User: My target is the divalent-cation tolerance protein CutA, from unclassified Gammaproteobacteria: MNLLTKNKLNMSKKTLIIITTCPNSEEAIRLTEKIISNSLAACVNRFDNMSSSFLWKSKIHNEKESLLIIKTIDEKYQEIEALIKKMSSYELPEIIAIPIMKGSFEYLNWIEKNVSIE

My starting nanobody is: QVQLQESGGGLVAAGGSLRLSCAASGNTSSISSVGWYRQAPGKERELVASIFRNGYTSYADSVKGRFTISRDNAKNTVYLAMASLKPEDTAVYYCAARIRPRPGATTLDEEDVDYWGQGTQVTVSS

How does it sit on the target?

Advisor: With each chain numbered sequentially, binder S32, F52, R98, P101, R102 and A105 gather around target E91, a loop residue. CDR3 also lies against target W56, and binder D114 pairs with target K57. All structures and outcomes here are computed rather than measured, with each effect drawn from a comparison of predicted interfaces.

User: My colleague thinks the binder mutant S32D/R102Y binds more poorly. Is that true?

Advisor: Yes, weaker binding is predicted. In the parent sequence, S32 hydrogen-bonds to target E91 and R102 forms a salt bridge with target E63. The mutant cannot be placed reliably, though aspartate beside glutamate may be repelled.

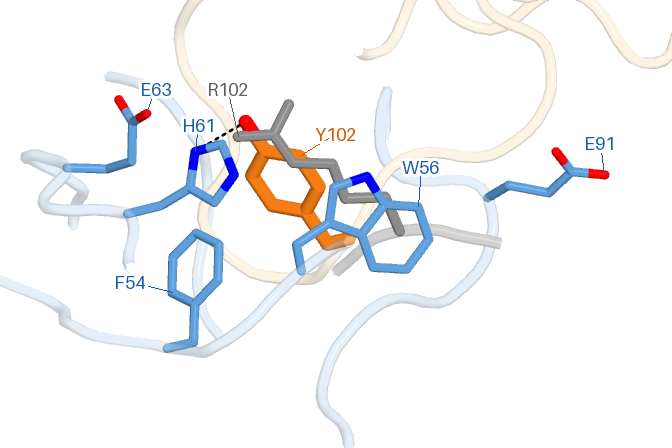
R102Y near target W56, E63 and E91, with the old side chain gray, the new one orange and target residues blue. These views use one predicted model apiece and draw its polar contacts as dashes; the text counts only contacts that most of the models share.

User: Is P101R/R102Y better, worse or a tie?

Advisor: Worse, as modelled. Binder P101 normally rests on target E91, and R102 on target W56. The new pose is uncertain, so neither mutation can be singled out.

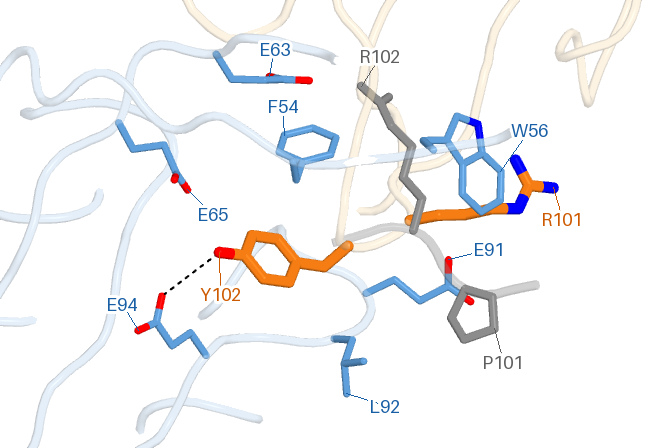
P101R/R102Y near target W56, E63 and E91.

User: How does S32A/F52Y affect the favourability of binding?

Advisor: It is predicted to fall. Alanine lacks the hydroxyl that bonds to target E91, while tyrosine adds one to a ring lying against target Y90 and E91. Either could hurt, but no dependable pose emerges.

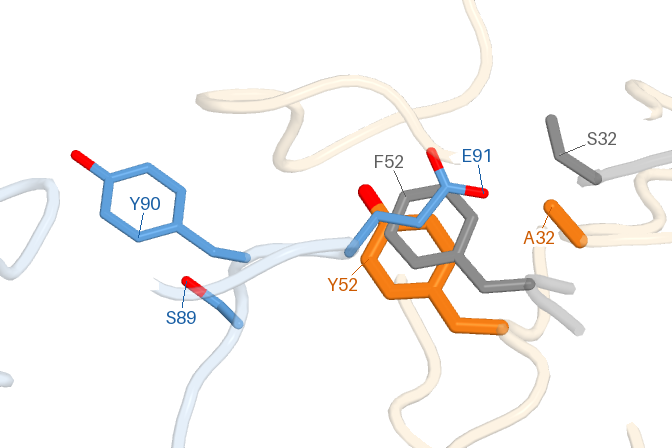
S32A/F52Y near target S89, Y90 and E91.

User: Does G104R improve binding?

Advisor: Yes, in the prediction. Glycine only grazes target Y90 and L92. Arginine lies against target F54, E65 and Y90 and forms salt bridges with E65 and E94, so a long, positive side chain appears to suit this aromatic, acidic patch. G104R joins the parent sequence.

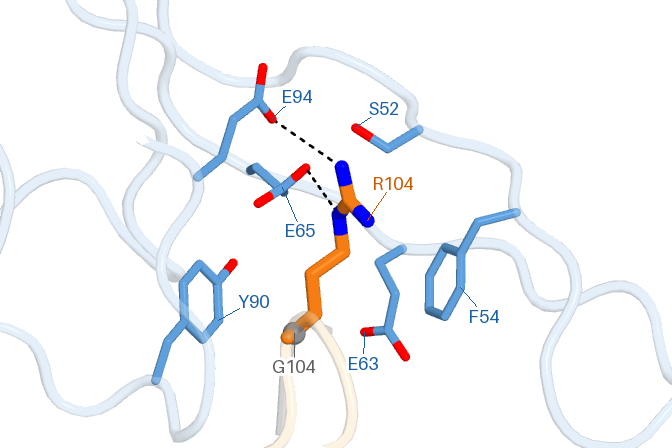
G104R near target F54, E65, Y90 and E94.

User: Does V34M weaken binding, as my colleague suspects?

Advisor: No, predicted binding is comparable. Neither side chain at this CDR1 position keeps steady contact with the target, and the parent sequence stays.

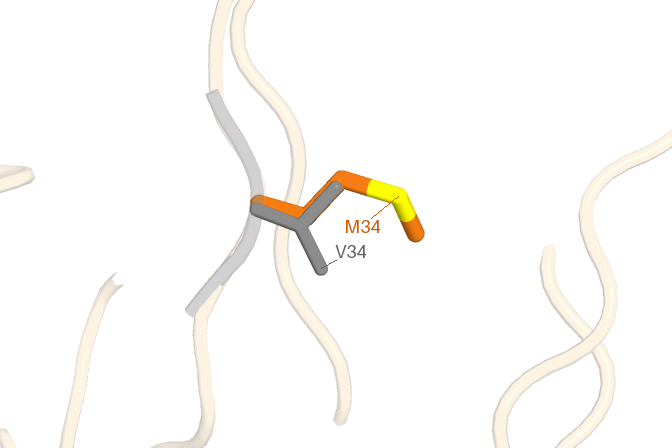
V34M, with no target residue close enough to draw.

User: How would you tag R98K/A105M?

Advisor: A predicted tie, so it is not kept. Lysine preserves the salt bridge to target E91, and methionine preserves the backbone hydrogen bond to it. Gains and losses elsewhere may cancel.

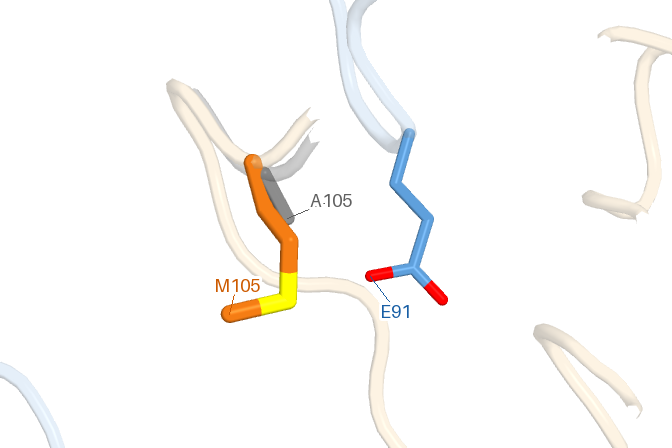
A105M beside target E91.

User: What does R104G/T106L do to the favourability of binding?

Advisor: It drops sharply in the prediction. Glycine gives up the salt bridges to target E65 and E94, a likely cost given the earlier G104R gain. Leucine may contribute too, since it trades threonine's contact with target P23 for one with E91.

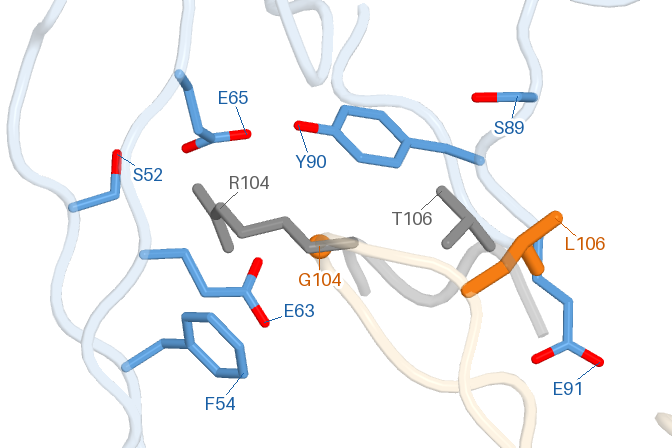
R104G/T106L near target E65, S89, Y90 and E91.

User: Does P101H/R102Y help?

Advisor: No, modelled binding is far worse. In the parent sequence, P101 touches target E91, while R102 lies on target F54 and W56 and hydrogen-bonds to H61. Losing proline might loosen CDR3, but the mutant's placement is too uncertain to tell.

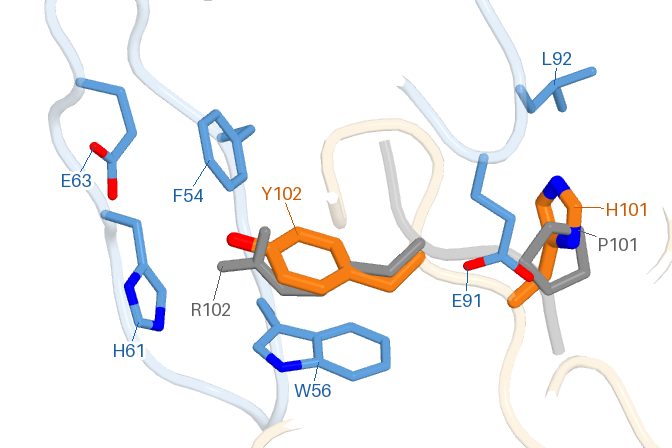
P101H/R102Y near target F54, W56, H61 and E91.

User: My colleague expects V34M/R98K to bind more poorly. Do you agree?

Advisor: No, it is predicted to bind more strongly, and becomes the parent sequence. K98 keeps the salt bridge to target E91 and now also packs against it, while M34 still makes no steady contact. Binder S33 gains a hydrogen bond to target E91, and binder N54 switches from the backbone of target Y90 to those of K85 and S88. Similar shifts accompany the R98K/A105M tie, and V34M alone also ties, so the benefit may depend on the combination.

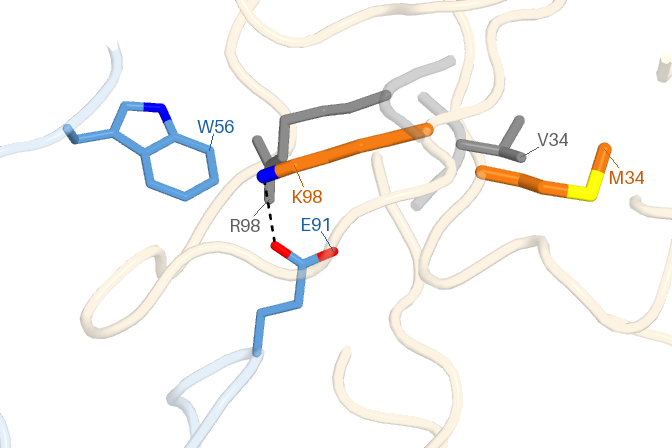
V34M/R98K with target W56 and E91.

User: Better, worse or tie for P103M/D112N?

Advisor: Far worse, by prediction. Binder P103 nestles against target W56 and L92, and D112 hydrogen-bonds to target W56 and pairs with K57. The mutant has no trustworthy pose; losing either the rigid ring or the negative charge could be responsible.

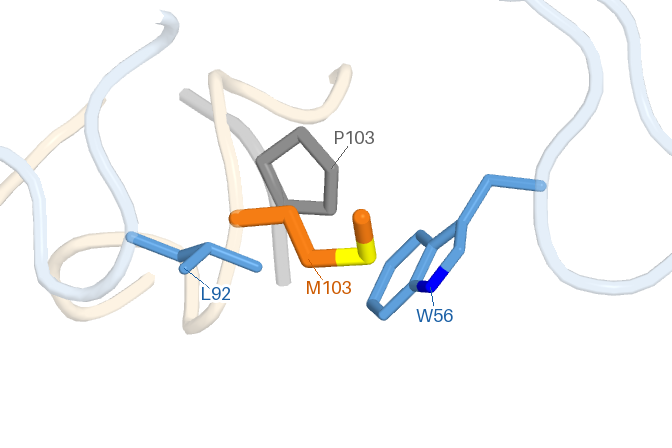
P103M near target W56 and L92.

User: How does binding respond to S33H/F52W?

Advisor: It is computed to become much less favourable. Histidine retains serine's hydrogen bond to target E91. Tryptophan bonds to the backbone of target S89 but loses phenylalanine's packing on S89 and Y90. The larger side chains may crowd this loop.

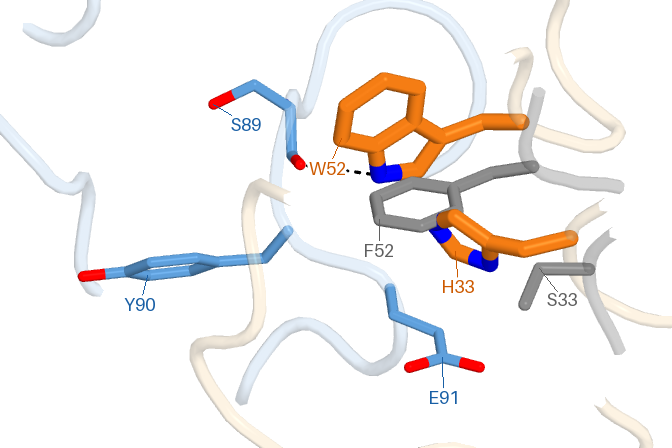
S33H/F52W near target S89, Y90 and E91.

User: Is R104V/D112N an improvement?

Advisor: No, expected binding is much weaker. The mutations remove the charges that pair binder R104 with target E65 and E94, and binder D112 with target K57. That plausibly explains the loss, although the mutant cannot be positioned with confidence.

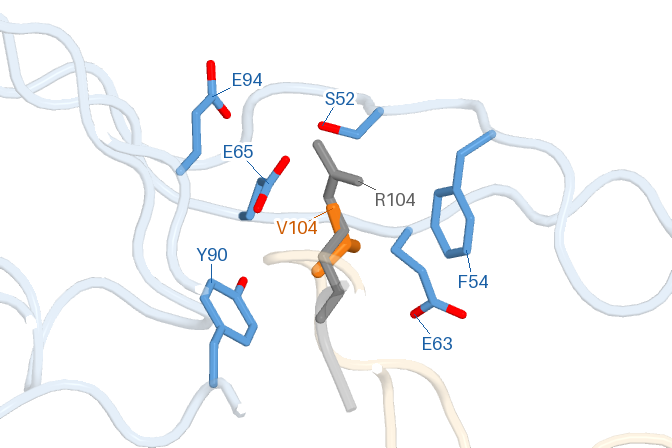
R104V near target F54, E65, Y90 and E94.

User: Is my colleague justified in expecting weaker binding from F52M/R102D?

Advisor: Yes, it is predicted to be far weaker. Methionine replaces the ring lying on target S89, Y90 and E91, and aspartate replaces the arginine on target W56. Negative charge may be unwelcome near so many glutamates, but the new contacts are unresolved.

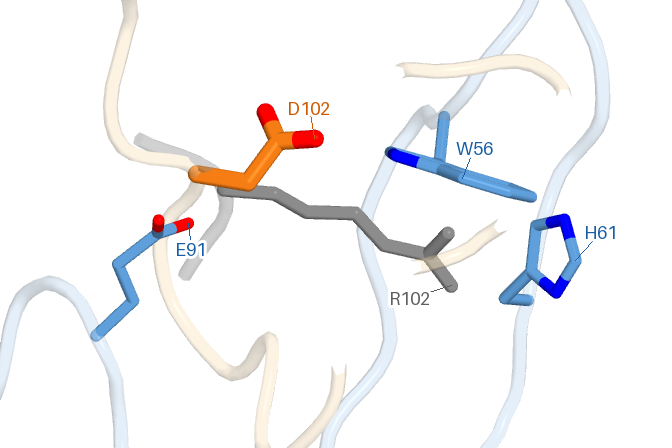
R102D near target W56, H61 and E91.

User: Which tag fits S32N/F52L?

Advisor: Worse, as computed. Asparagine only brushes target E91, where serine makes a hydrogen bond, and leucine loses phenylalanine's contact with target Y90. Either loss could matter.

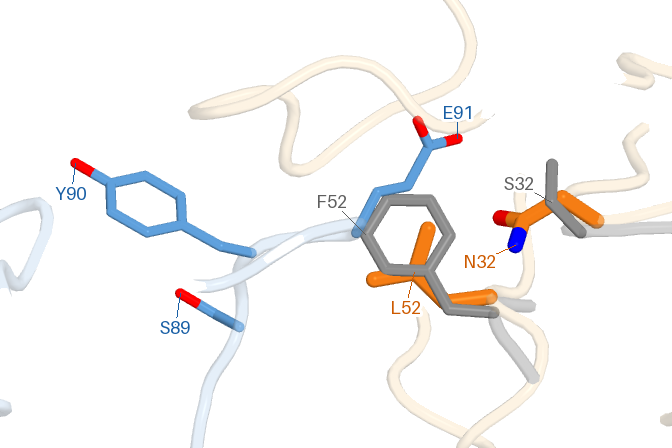
S32N/F52L near target S89, Y90 and E91.

User: How does R102I change the favourability of binding?

Advisor: It goes down in the prediction. Isoleucine still touches target W56 and keeps the backbone bond to target E91, but binder P103 loses its packing on W56 and binder D112 its hydrogen bond to it. Arginine may help through its charge or by organizing its neighbours.

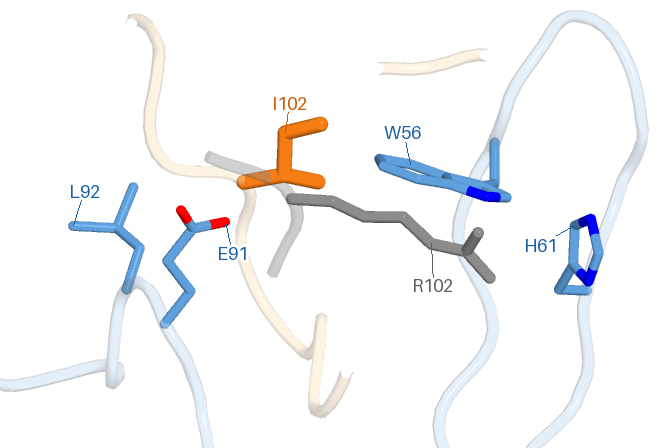
R102I near target W56, H61 and E91.

User: Does K98R/A105M strengthen binding?

Advisor: No, modelled binding weakens. Arginine keeps the salt bridge to target E91 but loses lysine's packing there, while methionine retains alanine's backbone bond. Lysine may fit better, though this pair does not isolate it.

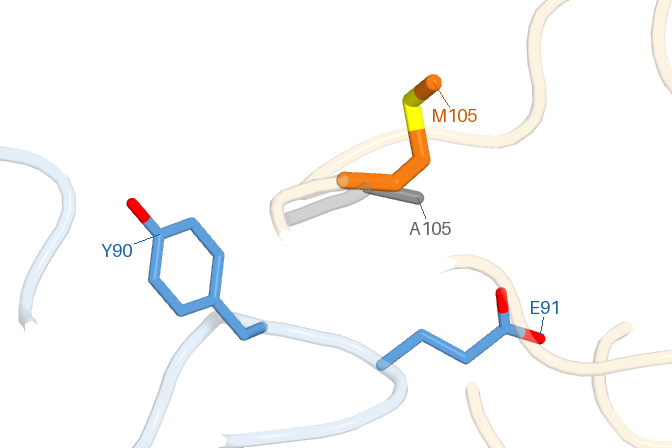
A105M near target Y90 and E91.

User: My colleague thinks R100I/A105M binds more poorly. What is your opinion?

Advisor: It is predicted to bind more strongly, and both mutations are kept. Binder R100 only skims target W56 and E91, whereas isoleucine settles against W56, plausibly a better hydrophobic match for that ring. M105 keeps the backbone bond to target E91, and binder R104 gains contact with target S52. Neither mutation is tested alone, so the credit belongs to the pair.

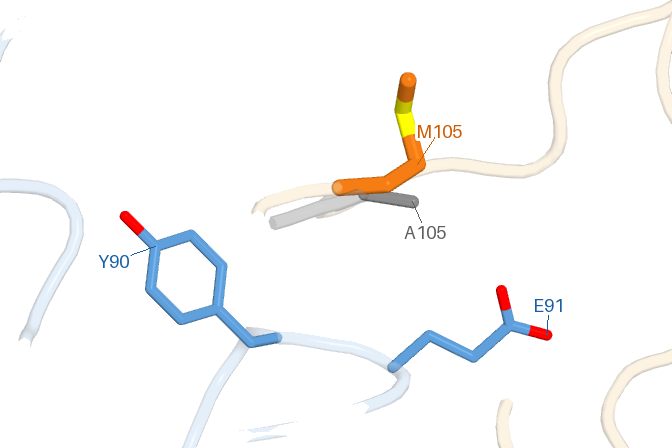
A105M beside target Y90 and E91.

User: Which design is best overall?

Advisor: The one carrying V34M/R98K/R100I/G104R/A105M: QVQLQESGGGLVAAGGSLRLSCAASGNTSSISSMGWYRQAPGKERELVASIFRNGYTSYADSVKGRFTISRDNAKNTVYLAMASLKPEDTAVYYCAAKIIPRPRMTTLDEEDVDYWGQGTQVTVSS

It is predicted to bind far better than the start, with moderate confidence in the modelled interface.

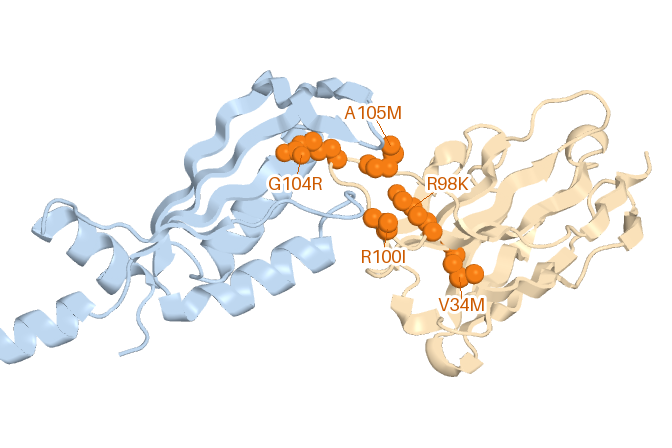
The final complex, with the target pale blue, the binder pale orange and side chains that differ from the start as orange spheres.

User: What does this target want from a binder?

Advisor: The predictions favour surrounding target E91 with small hydrogen-bonding serines at binder 32 and 33, lysine at 98 (together with M34) and the backbone of 105. They favour phenylalanine at binder 52 against target S89 to E91, and arginine at binder 104 to reach target E65 and E94. Around target W56 they prefer binder I100, R102 and P103, with acidic D112 also pairing with target K57.

They argue against replacing binder R102 or R104. On evidence from paired mutations only, they also discourage changing binder S32, S33 or F52, removing the prolines at 101 and 103, or neutralizing D112.